The target was a Sel1 repeat-containing protein from Xanthomonadales.

Target sequence: MAIGKRLLLAAGIFTSAQTFAAESDAAWFERVEPSTYRDMVRDAASAYAAEHYDDSFARFRRTACAGDKQSQSAIGRMYLLGQGVRRDDLTGYAWLKLAAEFIYPRYQSVVRALEEAMTPEQRKIADGRVAVLTERYSLGATGMSCSQSASRGGHIIDQIVCTPRREGRRVLLRRCDDIKFD

Starting minibinder sequence: MSDSLIAPANRRTIRRLVKEGTASPELIVRGFVVFYKNFGPDGPFDAEVLPTDEEVERFKREAIELIKEAMK

Backbone model:
């Protein structure tokens, strides 16, 4: 039971930055079928259209944590409108600001309008919330890739499409942390 | 009637926010106008065609009237 023996066992066990990395990935990421991700986003939007706001918010939150930009925009707006969640302007702003990391004129316009309405004190609090969400749910943190569709066969569709990072046949979805602001 | 620029679901949300009293009428108007201008009438997702400046101004007037009625 000597310290040296324990250190050698730890070193021997730790051929593995790989082992540590695998455990970290499992702690932070859910592995799902690609169709499951697309179904999650569609189901969130369907619940919203049905005015089932509690269900819609819970569903959008999961896909927003995974890095989906339309979902991040949606829950930001749901916070601002008190839909399925208690109204919280600064948290709503923070999700919209995170969504706007992907350069998209409509998100940028909304973010600017919200920023113009904030006091310096509100802006300081909001910037802290943006930092927390960005650290966890940004494109870089989630491995999400997004692009903007401009045109399709002479029909102009202006939408953002996001694709999660692949791992074999599955995709990786960042889990939600238990974050509380206040 | 059917000519309103405010979708039925958004009319219900405006009335609820007024009744709850958690946001000022001015804030409610500003929030809905910003969303309509940048996303269109269809809830949280992006509309293919954005409203004109004239439509945005009409939407604002309709929202103000709806709030006044809901406050009675």
């Amino acid at each position: 039971m000597a310290i040296g023996k324990r250190l050698l066992l730890a070193a021997g066990i730790f051929t593995s930055a790989q082992t540590f990395a695998a455990e970290s990935d499992a702690a932070w990421f859910e592995r799902v079928e690609p169709s499951t991700y697309r179904d999650m986003v569609r189901d969130a939007a369907s619940a919203y259209a049905a005015e089932h706001y509690d269900d819609s918010f819970a569903r959008f939150r999961r896909t927003a944590c995974a890095g989906d930009k339309q979902s991040q925009s949606a829950i930001g707006r749901m916070y601002l409108l008190g839909q399925g969640v208690r109204r919280d302007d600064l948290t709503g702003y923070a999700w919209l600001k995170l969504a706007a990391e992907f350069i998209y004129p409509r998100y940028q316009s909304v973010v600017r309008a919200l920023e113009e309405a904030m006091t310096p004190e509100q802006r300081k609090i909001a910037d802290g919330r943006v930092a927390v969400l960005t650290e966890r749910y940004s494109l870089g943190a989630t491995g999400m890739s997004c692009s903007q569709s401009a045109s399709r066969g002479g029909h102009i569709i202006d939408q953002i499409v996001c694709t999660p990072r692949r791992e074999g046949r599955r995709v990786l979805l960042r889990r939600c942390d238990d974050i509380k602001f206040d | 009637m059917s000519d309103s620029l405010i979708a039925p679901a958004n009319r219900r949300t405006i009335r609820r926010l007024v009744k709850e009293g958690t946001a000022s009428p001015e804030l409610i108007v500003r929030g809905f106008v910003v969303f309509y201008k940048n996303f269109g009438p269809d809830g949280p997702f992006d509309a293919e065609v954005l409203p004109t400046d004239e439509e945005v101004e009409r939407f604002k007037r309709e929202a103000i009237e709806l709030i006044k009625e809901a406050m009675k």

All structures and effects on binding were computed by a prediction model, not measured.

## Variant 1

Ala9→Lys/Ala47→Gln scored below the starting binder, which remained the working design. In the binder's first helix, Lys9 lay against target Glu51 as alanine had. Loop residue 47 lost its backbone hydrogen bond to target Arg106, and binder Phe39 and Asp46 lost some packing. A disturbed loop may explain the drop, though neither edit was tested alone.

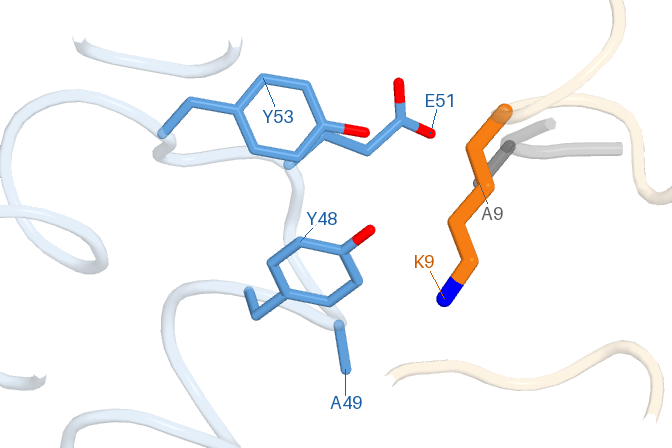
Ala9→Lys near target Tyr48, Glu51 and Tyr53, with the old side chain gray, the new one orange and target residues blue. In every panel, a dashed line is a polar contact in that particular model; a bond that most other predictions lack is treated as absent in the text.

## Variant 2

Arg30→Phe gave a far better predicted binder and was carried forward. Arginine, in the second helix, had only grazed target Ala117, whereas phenylalanine settled against target Ala113, Leu114 and Ala117. This nonpolar stretch of helix probably suited an aromatic ring because it can be buried without the cost of stripping water from a charge.

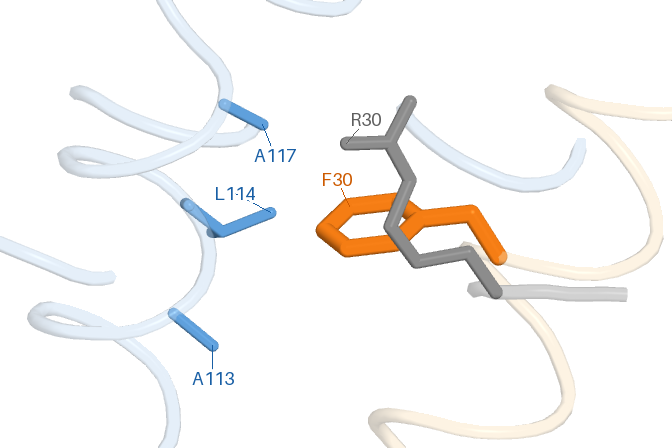
Arg30→Phe beside target Ala113, Leu114 and Ala117.

## Variant 3

Phe30→His/Phe39→Gln was predicted to bind much more weakly than the working design. His30 only skimmed the patch that phenylalanine had covered. Further along the second helix, Gln39 traded packing against target Arg106, Tyr107 and Val110 for a hydrogen bond to target Ser73. Both edits gave up hydrophobic contact, which the new bond apparently could not replace.

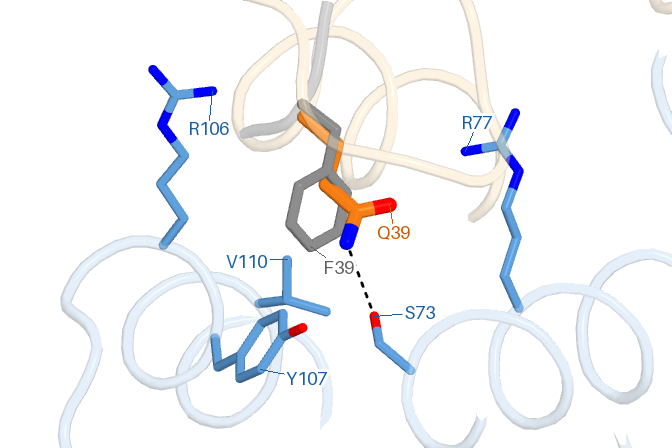
Phe39→Gln among target Ser73, Arg106, Tyr107 and Val110.

## Variant 4

Arg12→Lys/Pro44→Glu scored far below the working design. Arg12, in the first helix, had formed a salt bridge with target Glu51, and loop residue Pro44 had rested on target Tyr48. The variant could not be placed reliably on the target, so a weakened bridge or an unwelcome charge beside the tyrosine remained only possible causes.

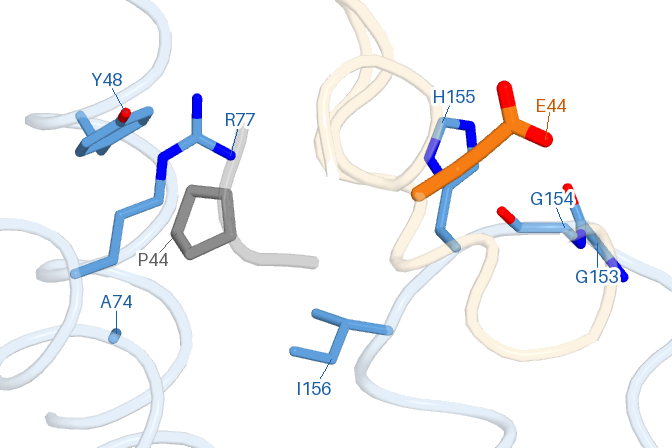
Pro44→Glu laid onto the working design's pose, near target Tyr48, Ala74 and Arg77.

## Variant 5

Asn38→Tyr/Gly43→Tyr was predicted to be harmless but brought no gain and was not kept. In the second helix, Tyr38 stayed against target Val110 and replaced a hydrogen bond to target Ser109 with packing. Loop residue Tyr43 leaned on target Tyr48, which glycine had hardly reached, while binder Phe39 left target Arg106. Gains and losses may have cancelled.

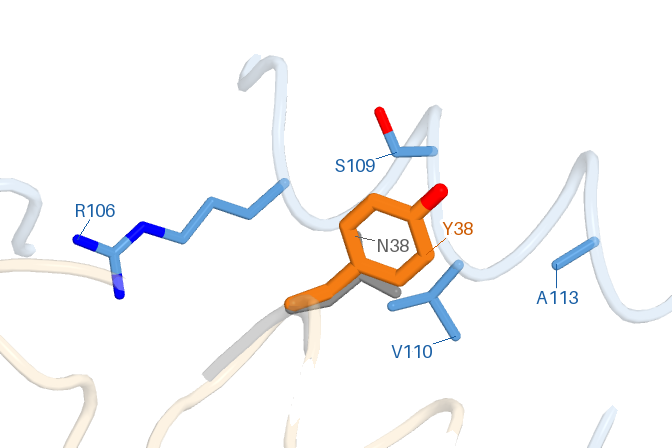
Asn38→Tyr beside target Ser109 and Val110.

## Variant 6

Leu27→Tyr/Ala47→Gln was a poorer predicted binder. Leu27, in the second helix, had made little contact, whereas tyrosine hydrogen-bonded to target Asp89 and the backbone of target Leu80. Gln47 kept the backbone bond to target Arg106, but binder Ala23 came away from target Arg87. The contacts did not clearly explain the result, although Gln47, shared with variant 1, was a suspect.

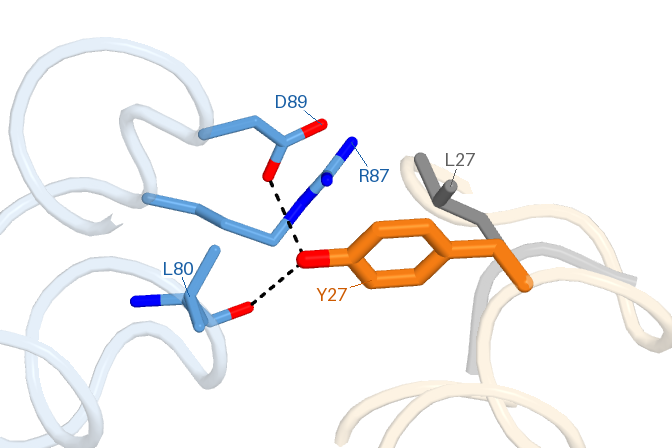
Leu27→Tyr near target Leu80, Arg87 and Asp89.

## Variant 7

Arg16→Lys was predicted to be very harmful. From the first helix, arginine had hydrogen-bonded to the backbone of target Gly82, and with lysine no dependable binding mode emerged. Since the charge was unchanged, arginine's reach and its flat, hydrogen-donating guanidinium group were probably what mattered.

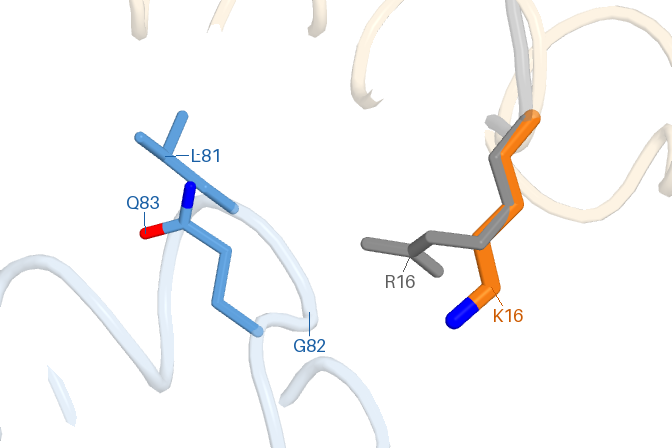
Arg16→Lys laid onto the working design's pose, beside target Leu81, Gly82 and Gln83.

## Variant 8

Arg12→Lys/Arg16→Leu scored far below the working design. The edits replaced the arginines that had engaged target Glu51 and Gly82, and the binder's placement became uncertain. A leucine side chain cannot donate a hydrogen bond, so the result fitted a need for Arg16, without showing whether Lys12 alone was tolerable.

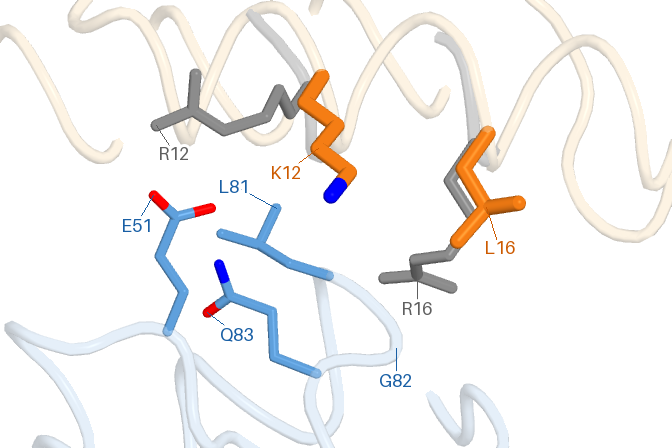
Arg12→Lys/Arg16→Leu laid onto the working design's pose, near target Glu51 and Gly82.

## Variant 9

With Arg12→Glu, the design was predicted to bind much more weakly. The salt bridge to target Glu51 vanished, Glu12 found no lasting partner, and neighbouring Thr13 lost its hydrogen bond to target Gln83. Putting a negative charge opposite another probably turned attraction into repulsion.

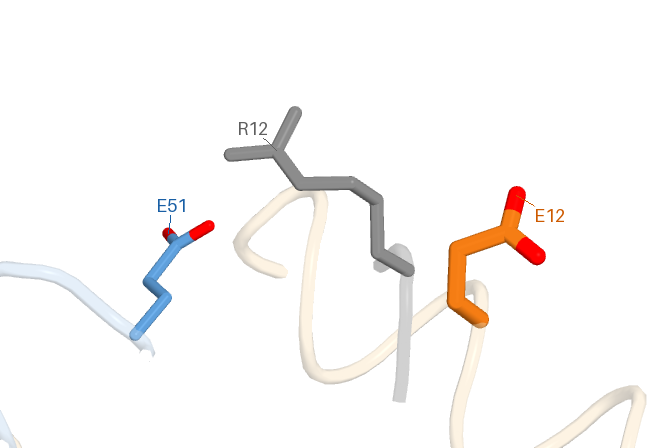
Arg12→Glu opposite target Glu51.

## Variant 10

Glu48→Arg made a far poorer predicted binder. This loop residue only brushed the target before and after, so direct contacts did not account for the drop. Glutamate had, however, sat near target Arg106 and Arg152, and a positive charge there may have been repelled at a distance.

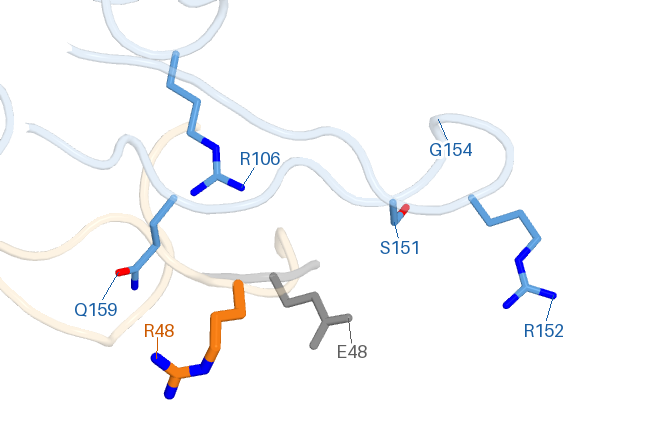
Glu48→Arg near target Arg106, Ser151 and Arg152.

## Variant 11

Phe35→Ser/Asp46→Pro scored above the working design, and both edits were kept. In the second helix, Phe35 had lain against target Arg77 and Leu80; serine instead hydrogen-bonded to that arginine and touched target Leu81. In the loop, Pro46 gave up aspartate's hydrogen bond to target Tyr104 but stayed against target Arg106.

Elsewhere, binder Val34 shifted onto target Leu114, and binder Asn10 took over from Thr13 in bonding to target Gln83. A polar partner for Arg77 or a loop stiffened by proline could each have helped.

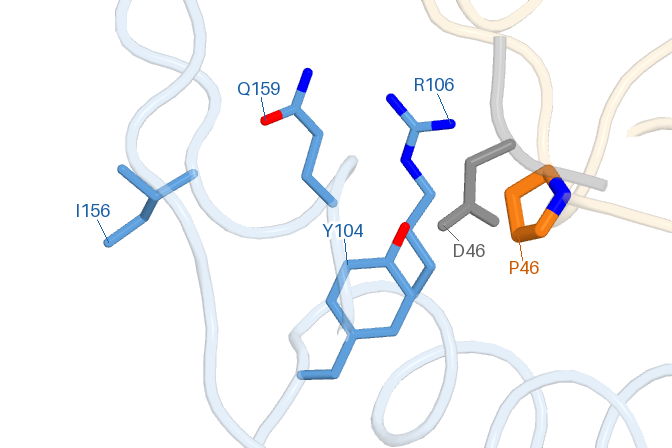
Asp46→Pro beside target Tyr104 and Arg106.

## Variant 12

Ser35→Asp/Ala47→Ser was predicted to bind more tightly and became the working design. Asp35 turned the hydrogen bond with target Arg77 into a salt bridge, and the backbone of binder Phe45 gained a bond to the same arginine. Ser47 held target Arg106 through its backbone, as alanine had. Charge pairing seemed the likelier cause, but the edits were not separated.

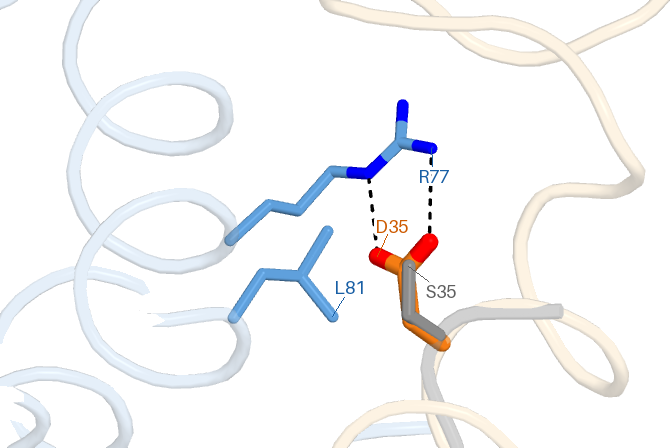
Ser35→Asp beside target Arg77 and Leu81.

## Variant 13

Leu17→Gly/Phe32→Tyr was a much poorer predicted binder. Position 17 lost its faint contact with the target, while Tyr32, in the second helix, stayed against target Leu81 and added a hydrogen bond to its backbone. These small changes explained little. Glycine may have destabilised the first helix, or the tyrosine hydroxyl may have been costly to bury.

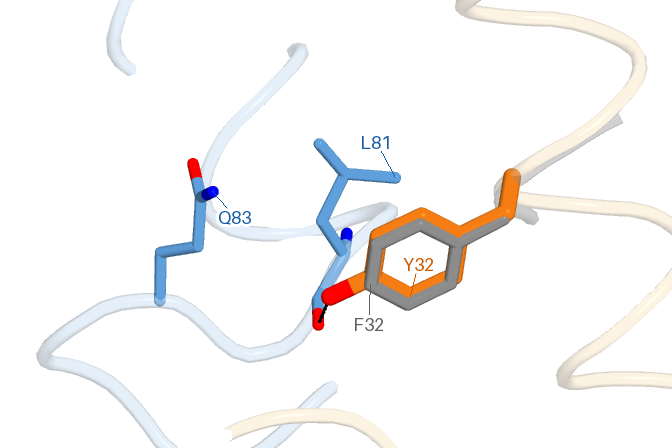
Phe32→Tyr near target Leu81 and Gln83.

## Variant 14

Ala9→Gly/Leu50→Ser scored about level with the working design and was not adopted. Gly9 largely withdrew from target Glu51, as did loop residue Ser50 from target Arg106. Either those contacts mattered little, or new ones compensated, such as the restored hydrogen bond from binder Thr13 to target Gln83.

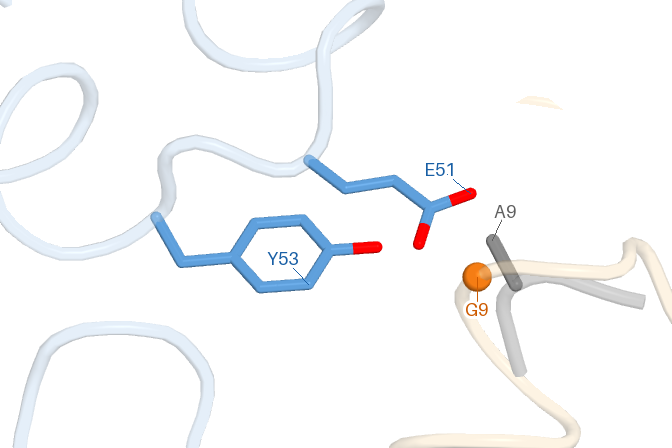
Ala9→Gly near target Glu51 and Tyr53.

## Variant 15

Ala9→Arg/Asp35→Phe was predicted to be harmful. Arg9 reached target Tyr48 and the backbone of target Ala49, while Phe35 spread across target Arg77, Leu80, Leu81, Leu96 and Val110 at the expense of the salt bridge. Together with variants 11 and 12, this suggested that a polar partner for Arg77 was worth more than extra packing, though Arg9 may have shared the blame.

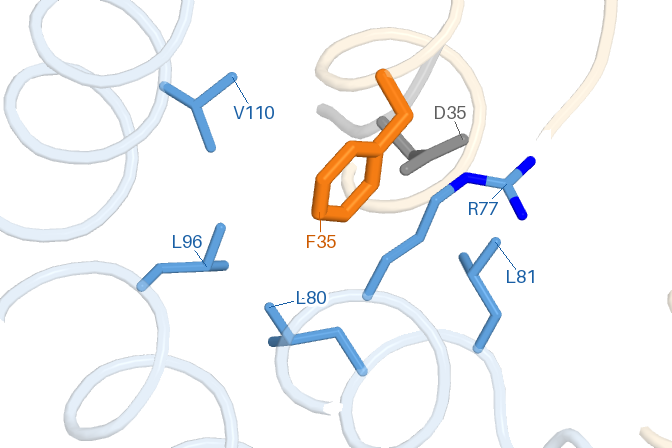
Asp35→Phe among target Arg77, Leu80, Leu81, Leu96 and Val110.

## Variant 16

Asp42→Trp/Phe45→Asn scored far below the working design. In the binder's loop, Phe45 had nestled against target Ala45, Phe60 and Gln70, a site that the smaller, polar asparagine scarcely reached. Both edited positions also lost their backbone hydrogen bonds to target Arg77. Lost aromatic packing and a reshaped loop may both have contributed.

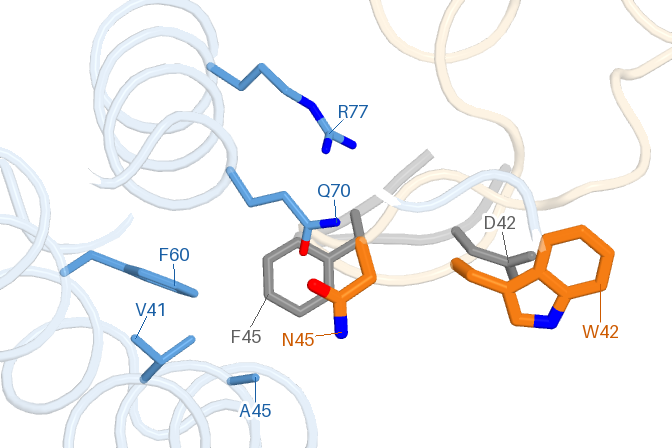
Asp42→Trp/Phe45→Asn near target Ala45, Phe60, Gln70 and Arg77.

## What the predictions favored

The best design was variant 12, a far better predicted binder than the start, with a confidently modelled interface. It carried Arg30→Phe/Phe35→Asp/Asp46→Pro/Ala47→Ser.

Final sequence: MSDSLIAPANRRTIRRLVKEGTASPELIVFGFVVDYKNFGPDGPFPSEVLPTDEEVERFKREAIELIKEAMK

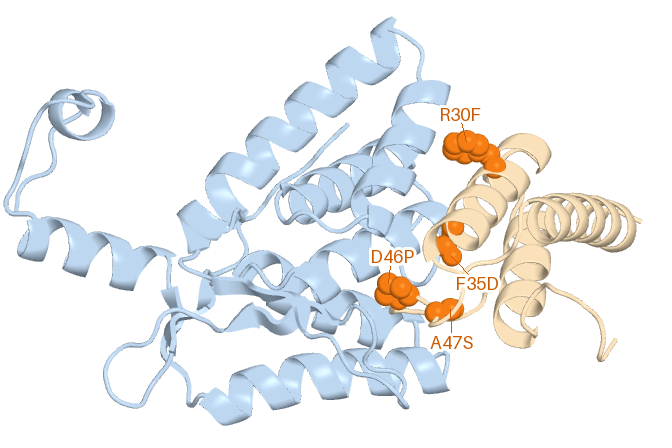
The final complex, with the target pale blue, the binder pale orange and the side chains that differ from the start as orange spheres.

On the binder's first helix, the predictions favored arginine at position 12, facing target Glu51, and at position 16, facing the backbone of target Gly82. On the second helix, they favored phenylalanine at 30 for the nonpolar patch around target Leu114. Single edits supported each of these choices, as well as keeping glutamate over arginine at 48.

Paired edits gave less direct support for aspartate at 35 opposite target Arg77, and for nonpolar rings at 39, 44 and 45, against target Val110, Tyr48 and Phe60 respectively. The preferred loop, with Pro46 and Ser47, offered its backbone to target Arg77 and Arg106.

The predictions argued against reversing the charge at binder positions 12 or 48 and against replacing Arg16, even with lysine. More tentatively, they disfavored polar replacements for the phenylalanines at 30, 39 and 45, glycine at 17 and glutamine at 47. Added contacts did not by themselves make a better predicted binder.